# Side-chain replacements in a nanobody against a DUF4325 domain-containing protein

The target is a DUF4325 domain-containing protein from unclassified Elusimicrobiota, possibly a single domain of it: MTSSDGIKTQLKIKDLCGRSTVTRQDGKKVYRVIIKHWDKVDRIEVDFGNLTIASVSFLDEAVGQLALRYTRNEFASKIKLCRITHRDKRLLNDIITSRYRQRRKKNRI

The starting binder is a 124-residue nanobody: QVQLQESGGGLVQAGGSLKLSCTASGLTFSNYAMGWFRQIARKKREFVASITAGSFITNYLDSVKGRFIISRDDAKNTLYLQMNSLKPEDTAVYYCAAGTRPYDGVSLSTVAYWGQGTQVTVSS

In silico complex, binder last:
Amino acid sequence: MTSSDGIKTQLKIKDLCGRSTVTRQDGKKVYRVIIKHWDKVDRIEVDFGNLTIASVSFLDEAVGQLALRYTRNEFASKIKLCRITHRDKRLLNDIITSRYRQRRKKNRI
Amino acid sequence: QVQLQESGGGLVQAGGSLKLSCTASGLTFSNYAMGWFRQIARKKREFVASITAGSFITNYLDSVKGRFIISRDDAKNTLYLQMNSLKPEDTAVYYCAAGTRPYDGVSLSTVAYWGQGTQVTVSS
Repeated sequence: MTSSDGIKTQLKIKDLCGRSTVTRQDGKKVYRVIIKHWDKVDRIEVDFGNLTIASVSFLDEAVGQLALRYTRNEFASKIKLCRITHRDKRLLNDIITSRYRQRRKKNRI
Repeated sequence: QVQLQESGGGLVQAGGSLKLSCTASGLTFSNYAMGWFRQIARKKREFVASITAGSFITNYLDSVKGRFIISRDDAKNTLYLQMNSLKPEDTAVYYCAAGTRPYDGVSLSTVAYWGQGTQVTVSS
């Protein structure tokens, strides 16, 4: 009945970073773009297509650090992961879980 | 002089496809966010899709997501909109737009330059 036409955003990591093998600094760049757009759009589809992720530090810097800034509900409503390998998704999920534990220790007040 | 020239509009049957092009001149195309807007008869002009400089963010109106694909070719100074599974409600004048914020979406308030528009008519 009621239609809510929102804006769907796709962030293509390879195009942002300009290379297939991504670094820790590339992860920081991805993070900055995500937070800059966070309140401007309904959802961000983070597209991992055509990447080689050799280091978990990229996954943590790009996406994992969002858990320190946003709640689980905020993250789940805003972020959708696209074209991420099963291996990298499992690694990222472990990182995110660890960051939520870290956040709870800091924010017990 | 900055010019945005749309092409590729026309008449198509429902369920069909069209590909719009917008060729830019008089600007450094690769430094602009680009977008498509449409004006449906007796309605306000509405956002359809946008793509940032560097092509790393694309934005879509929810009702066209999955049917429309925005892209750009910076070597040809050309913006594209592939429109698939067209419906009669997609009938509109489609406008190319260049935005002042290269790495953000394009909104009506951030458009620096407009094209003249191209008519898309989808028959039932």

The site on the target comprises strand residues Ile7 to Lys12 and Glu45, helix residues Asp15, Leu16, Val33, Lys36, His37 and Lys40, and loop residues Asp5, Gly6 and Val41. Numbering is sequential along each chain, not by an antibody scheme. All structures and binding changes are computed, and none is measured in the laboratory.

## 1. G105A

The first round adds a methyl group to Gly105 in the binder's CDR3. The starting design has no reliable placement on the target, so the glycine has no assignable contacts. Versus the start, the variant is predicted to be the weaker binder. Its placement is also uncertain, leaving no structural explanation, and the replacement is dropped.

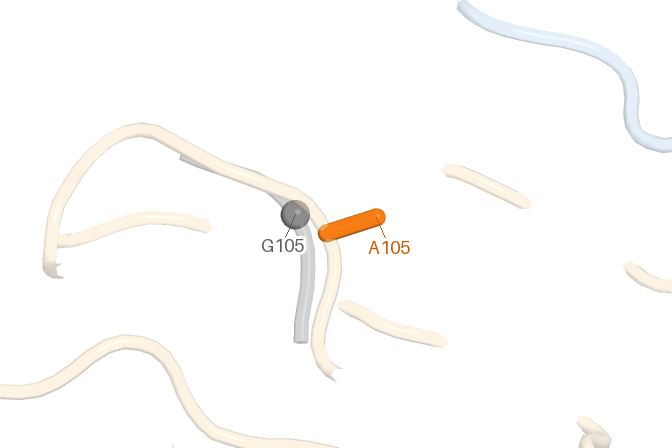
G105A, with no target residue near enough to draw; close-ups show the old side chain in gray, the new one in orange and target residues in blue. Only one of the repeated predictions is pictured each time, with dashes for its possible hydrogen bonds; a bond that most other predictions lack is treated as absent in the text.

## 2. G54A, F56L and R101S

This round replaces Gly54 and Phe56 in CDR2 and Arg101 in CDR3, none of which has known contacts. Think of the set as a predicted downgrade to binding. The variant does not settle on the target either, and the three effects cannot be separated. The starting design stays.

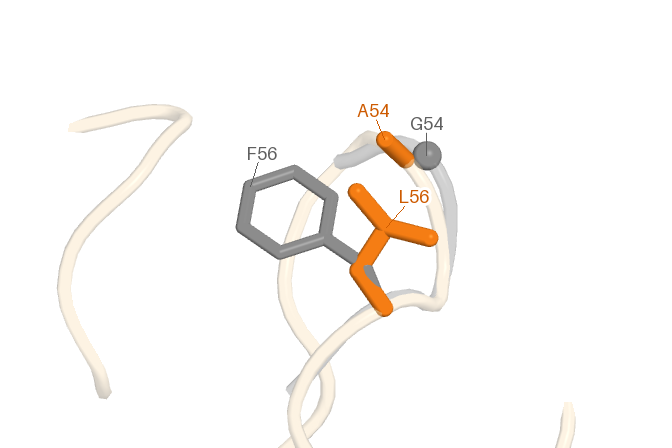
F56L and G54A, with the old binder laid onto the new pose and no target residue in range.

## 3. F56Y and Y103F

A ring hydroxyl is added at binder position 56 and removed at 103, again with no established contacts beforehand. The variant is expected to bind less strongly than the start. With its position still unresolved, neither hydroxyl can be given a role, and both replacements are discarded.

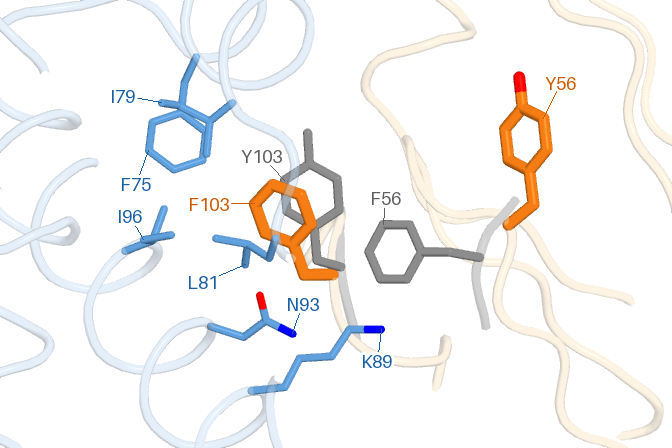
F56Y and Y103F, with the old binder laid onto the new pose, near target Phe75, Ile79, Leu81, Lys89, Asn93 and Ile96.

## 4. R101S

The binder's Arg101, which has no defined partner, now becomes serine on its own. Versus the start, this variant is predicted to be the stronger binder, and it becomes the best design so far.

The nanobody now takes up a defined position, although Ser101 makes no consistent contact. Removing a long, positive side chain may ease the approach of CDR3 to target Lys36 and Lys40. The result also suggests that the loss in round 2 comes from one or both CDR2 replacements.

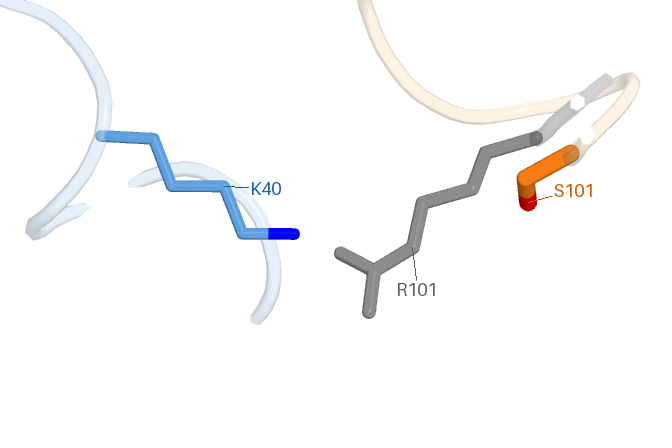
R101S beside target Lys40.

## 5. T110D

Thr110 in CDR3, which has no lasting contact with the target, becomes a negatively charged aspartate. Think of T110D as a large downgrade to predicted binding in this background. The defined placement disappears, which the contacts do not explain. The R101S design is retained.

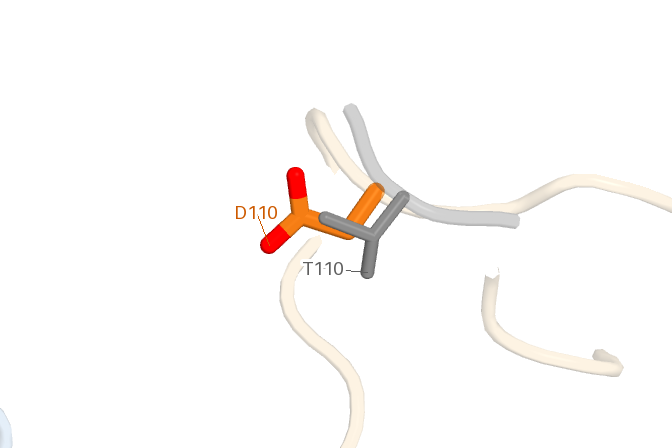
T110D, with no target residue close enough to show.

## 6. T58H, N59V and D104Y

In CDR2, Thr58 forms a backbone-to-backbone hydrogen bond with target Gln10, while Asn59 rests against Ile7 and hydrogen-bonds to Thr9. In CDR3, Asp104 forms salt bridges with target Lys36 and Lys40. With all three replaced, the variant is modelled to bind far less strongly than the best design so far.

No dependable pose remains. Valine cannot reproduce the asparagine's side-chain hydrogen bonding, and tyrosine lacks the charge that pairs with the lysines. Either loss could contribute, as could the bulkier His58. The set is rejected.

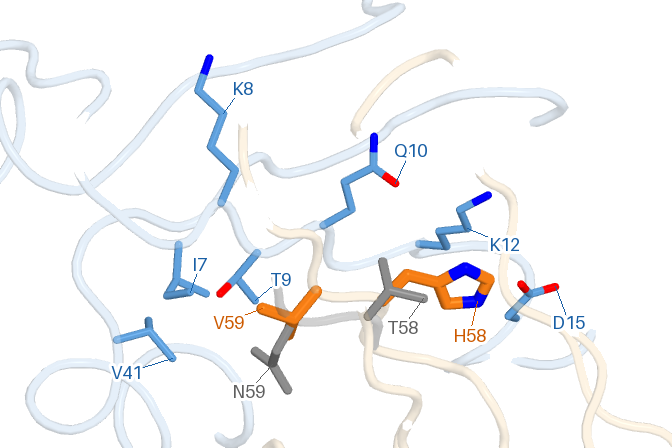
N59V and T58H along target Ile7 to Gln10, with Lys12, Asp15 and Val41 also drawn.

## 7. T52S, I57L and L108V

Of these binder residues, only Ile57 in CDR2 consistently touches the target, packing against Leu11, Val33 and His37. Versus the best design so far, the triple variant is probably the stronger binder by prediction, and all three replacements are carried forward.

Leu57 lies against target Thr9, Leu11 and His37, while Ser52 and Val108 make no regular contact. Leucine branches one carbon farther from the backbone than isoleucine and may fit better between strand and helix, but this round does not isolate it.

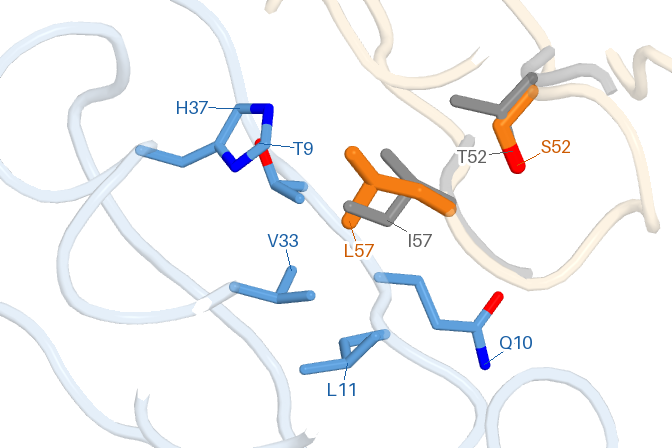
I57L and T52S, with target Thr9, Gln10, Leu11, Val33 and His37.

## 8. N59D and Y103L

The binder's Asn59 packs against target Ile7 and Thr9 and hydrogen-bonds to the latter, while Tyr103 only grazes Lys36 and His37. Think of this pair as a large predicted downgrade to binding.

The variant has no trustworthy pose and is set aside. Aspartate keeps the shape of asparagine but loses its hydrogen-bond donor and puts a charge beside target Ile7. Leucine removes a ring that may help seat CDR3. Either could be responsible.

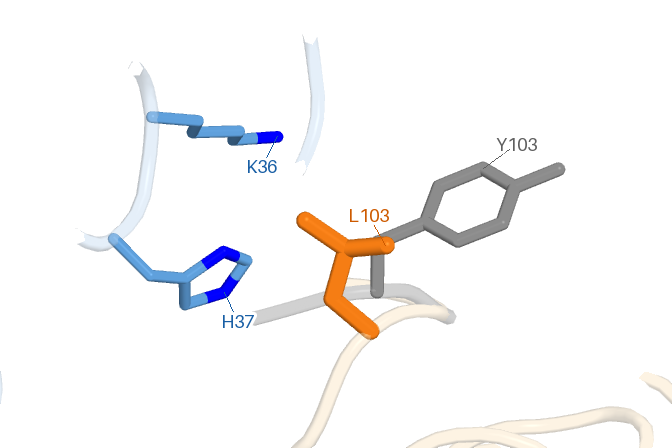
Y103L near target Lys36 and His37, with the variant laid onto the earlier design's pose.

## 9. L57I

Binder Leu57, in contact with target Thr9, Leu11 and His37, returns to isoleucine. The variant is computed to bind far less strongly than the best design so far, so leucine stays.

The placement becomes uncertain. Since the two residues are isomers, shape is the likely cause. Isoleucine does support a pose in the round 4 design, however, so the size of the penalty seems to depend on positions 52 and 108.

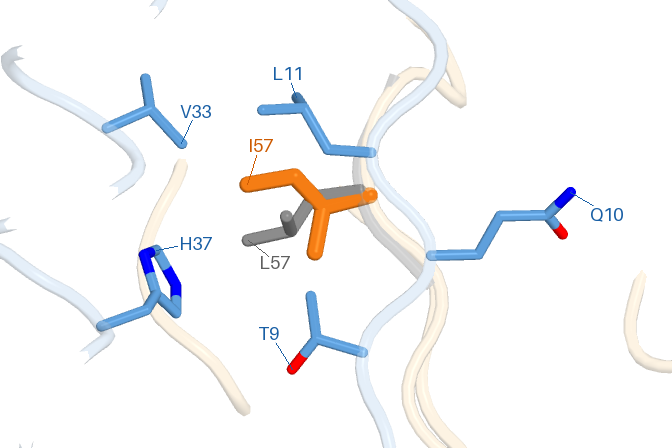
L57I among target Thr9, Gln10, Leu11, Val33 and His37.

## 10. F56L, L57F and G105I

Binder Phe56 packs against target Leu11, Asp15, Leu16 and Val33, and its backbone hydrogen-bonds to that of Lys12. Leu57 contacts Thr9, Leu11 and His37, and Gly105 has no stable partner. Versus the best design so far, the variant is predicted to be much the weaker binder.

It cannot be placed with confidence and is dropped. Moving the ring from 56 to 57 may underfill one hydrophobic patch and crowd the next, while Ile105 could distort CDR3.

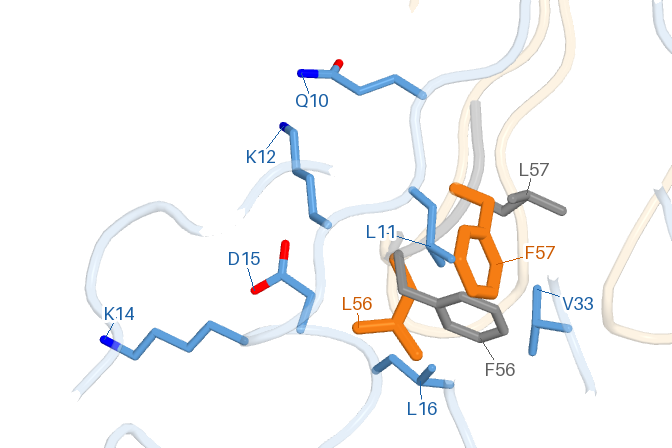
F56L and L57F laid onto the earlier design's pose, near target Gln10, Leu11, Lys12, Lys14, Asp15, Leu16 and Val33.

## 11. G54S, L57F and T58D

All three positions lie in CDR2. Gly54 brushes target Asp15, Leu57 sits against Thr9, Leu11 and His37, and Thr58 pairs through its backbone with Gln10. Think of the combination as a large downgrade to expected binding.

The pose is lost, and the set is not kept. Phe57 is shared with round 10, which makes crowding plausible but unproven. Aspartate also favors strand geometry less than threonine does, which could loosen the backbone pairing.

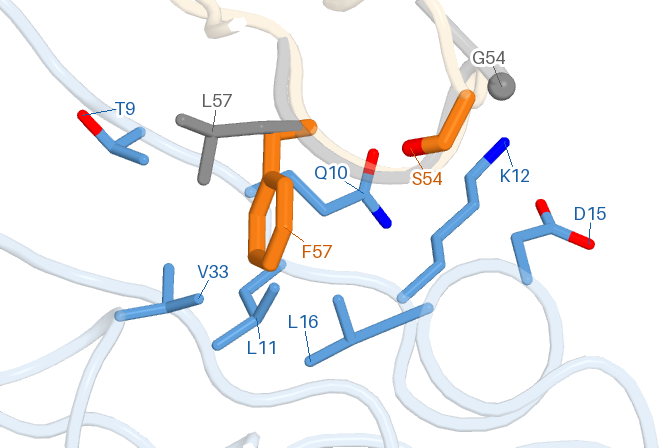
L57F and G54S laid onto the earlier design's pose, beside target Thr9 to Lys12, Asp15, Leu16 and Val33.

## 12. F56V, L57E and T58A

This round replaces the two CDR2 side chains that cover target Leu11 and its neighbors, along with Thr58, the backbone partner of Gln10. The variant is predicted to bind far less strongly than the best design so far.

No reliable arrangement emerges. Valine offers less surface than phenylalanine, glutamate would bring a charge into a largely nonpolar contact, and alanine is a poorer strand former than threonine. Their shares are unknown, and none is adopted.

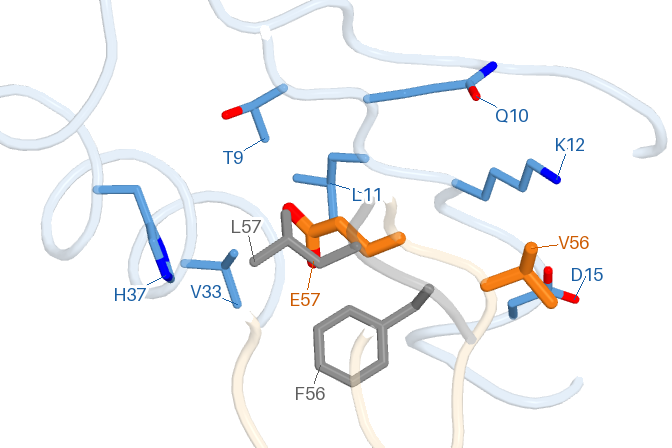
F56V and L57E laid onto the earlier design's pose, with target Thr9 to Lys12, Asp15, Val33 and His37.

## 13. S52T

Ser52 in CDR2, which has no persistent target contact, reverts to threonine. Versus the best design so far, the variant is predicted to be about an equally good binder, and serine stays.

Thr52 likewise makes no regular contact. Binder Phe56 loses its packing against target Leu11, at no evident cost. T52S therefore probably contributes little to the gain in round 7.

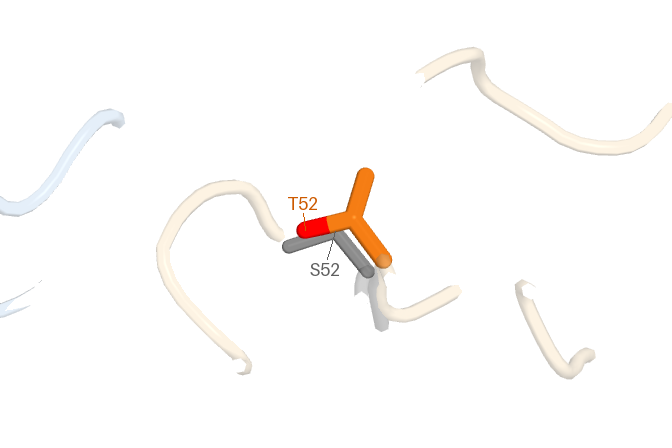
S52T, with no target residue within drawing distance.

## 14. V106I and T110D

Neither Val106 nor Thr110 in CDR3 consistently touches the target. Think of the pair as a predicted upgrade to binding; it gives the new best design so far.

Ile106 lightly contacts target Ile7, His37, Lys40 and Val41, so its extra carbon may supply useful reach. Asp110 has no steady partner in this model. The contrast with round 5 suggests that the effect of T110D depends on the surrounding sequence, and neither replacement can take sole credit.

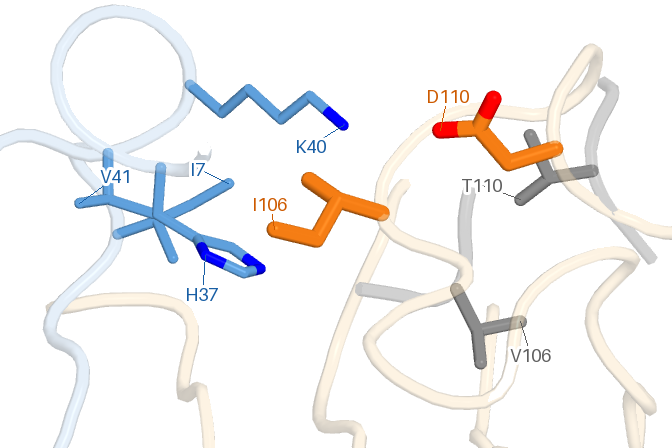
V106I and T110D, with target Ile7, His37, Lys40 and Val41.

## 15. G105A

The replacement from round 1 is applied to the current CDR3, where Gly105 has no lasting target contact. The variant is modelled to bind far more strongly than the best design so far, and it is carried forward.

Ala105 makes no consistent contact either, so the effect is probably indirect. Alanine restricts the backbone and may hold the loop in a useful shape: binder Asp110 now forms a salt bridge with target Lys40. Such restraint may help only once the rest of the loop suits the site, which would fit the loss in round 1.

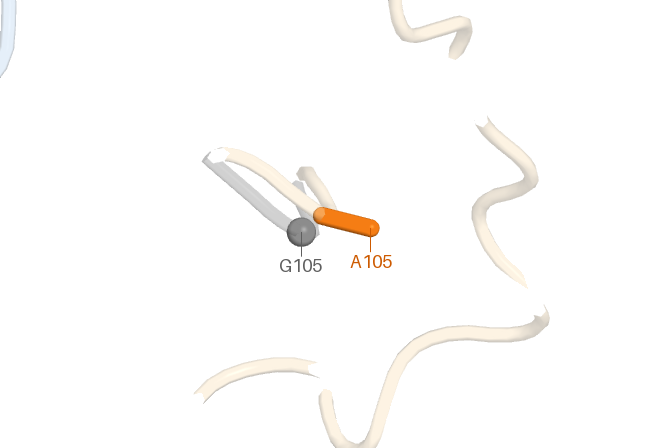
G105A, with no target residue near enough to appear.

## 16. N31R, S101R and I106V

Asn31 in CDR1 has no regular target contact. In CDR3, Ser101 grazes target Lys36, and Ile106 lightly touches Ile7, Lys40 and Val41. Versus the best design so far, the variant is predicted to be the weaker binder and is dropped.

Neither arginine finds a steady partner, and Val106 still brushes Ile7 and Lys40 but no longer Val41. Extra positive charge near a lysine-rich site is a plausible cost, consistent with round 4, although the shorter valine may also contribute.

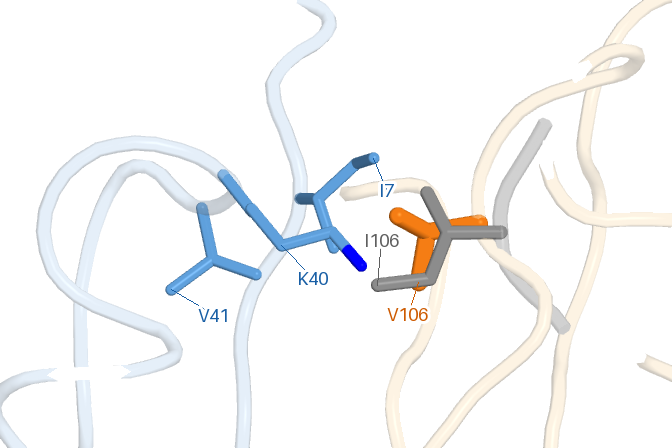
I106V beside target Ile7, Lys40 and Val41.

## The best design and what the target favors

The best design overall comes from round 15 and carries T52S, I57L, R101S, G105A, V106I, L108V and T110D. It has a confidently modelled interface and is predicted to bind far better than the start.

Its sequence is: QVQLQESGGGLVQAGGSLKLSCTASGLTFSNYAMGWFRQIARKKREFVASISAGSFLTNYLDSVKGRFIISRDDAKNTLYLQMNSLKPEDTAVYYCAAGTSPYDAISVSDVAYWGQGTQVTVSS

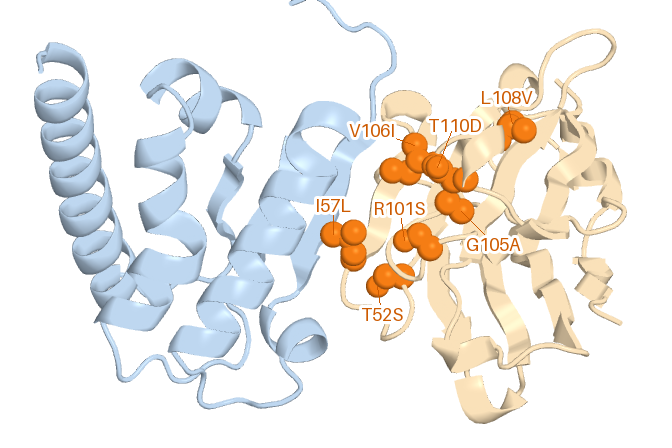
The whole final complex, with the target in pale blue, the binder in pale orange and side chains that differ from the start as orange spheres.

The predictions favor a binder that runs alongside the target's strand. The backbones of binder Phe56, Thr58, Tyr60 and Asp62 hydrogen-bond to those of target Lys12, Gln10, Lys8 and Gly6, respectively. Framework side chains, none varied here, extend the interface: Phe47 packs against target Ile7, Asp62 forms a salt bridge with Lys8, Lys65 rests on Lys8, and Leu61 and Ser63 contact Asp5.

In CDR2, the models favor phenylalanine at 56 against target Asp15 and Leu16, leucine at 57 against Thr9, Leu11, Val33 and His37, and a neutral hydrogen-bonding asparagine at 59 for Thr9. In CDR3, they favor Tyr103 against target Val33, Lys36 and His37, with acidic residues at 104 and 110 for Lys40; Asp104 also hydrogen-bonds to His37. Serine at 101 and, in this loop, alanine at 105 appear to help indirectly, and isoleucine at 106 may add light packing.

The predictions argue against arginine at 101 and isoleucine at 57. Less certainly, because these changes occur only in combinations, they disfavor smaller side chains at 56, aromatic or charged ones at 57, and loss of Asn59 or Asp104. G105A and T110D each appear in both a predicted loss and a predicted gain, so both are favored only in a suitable surrounding sequence.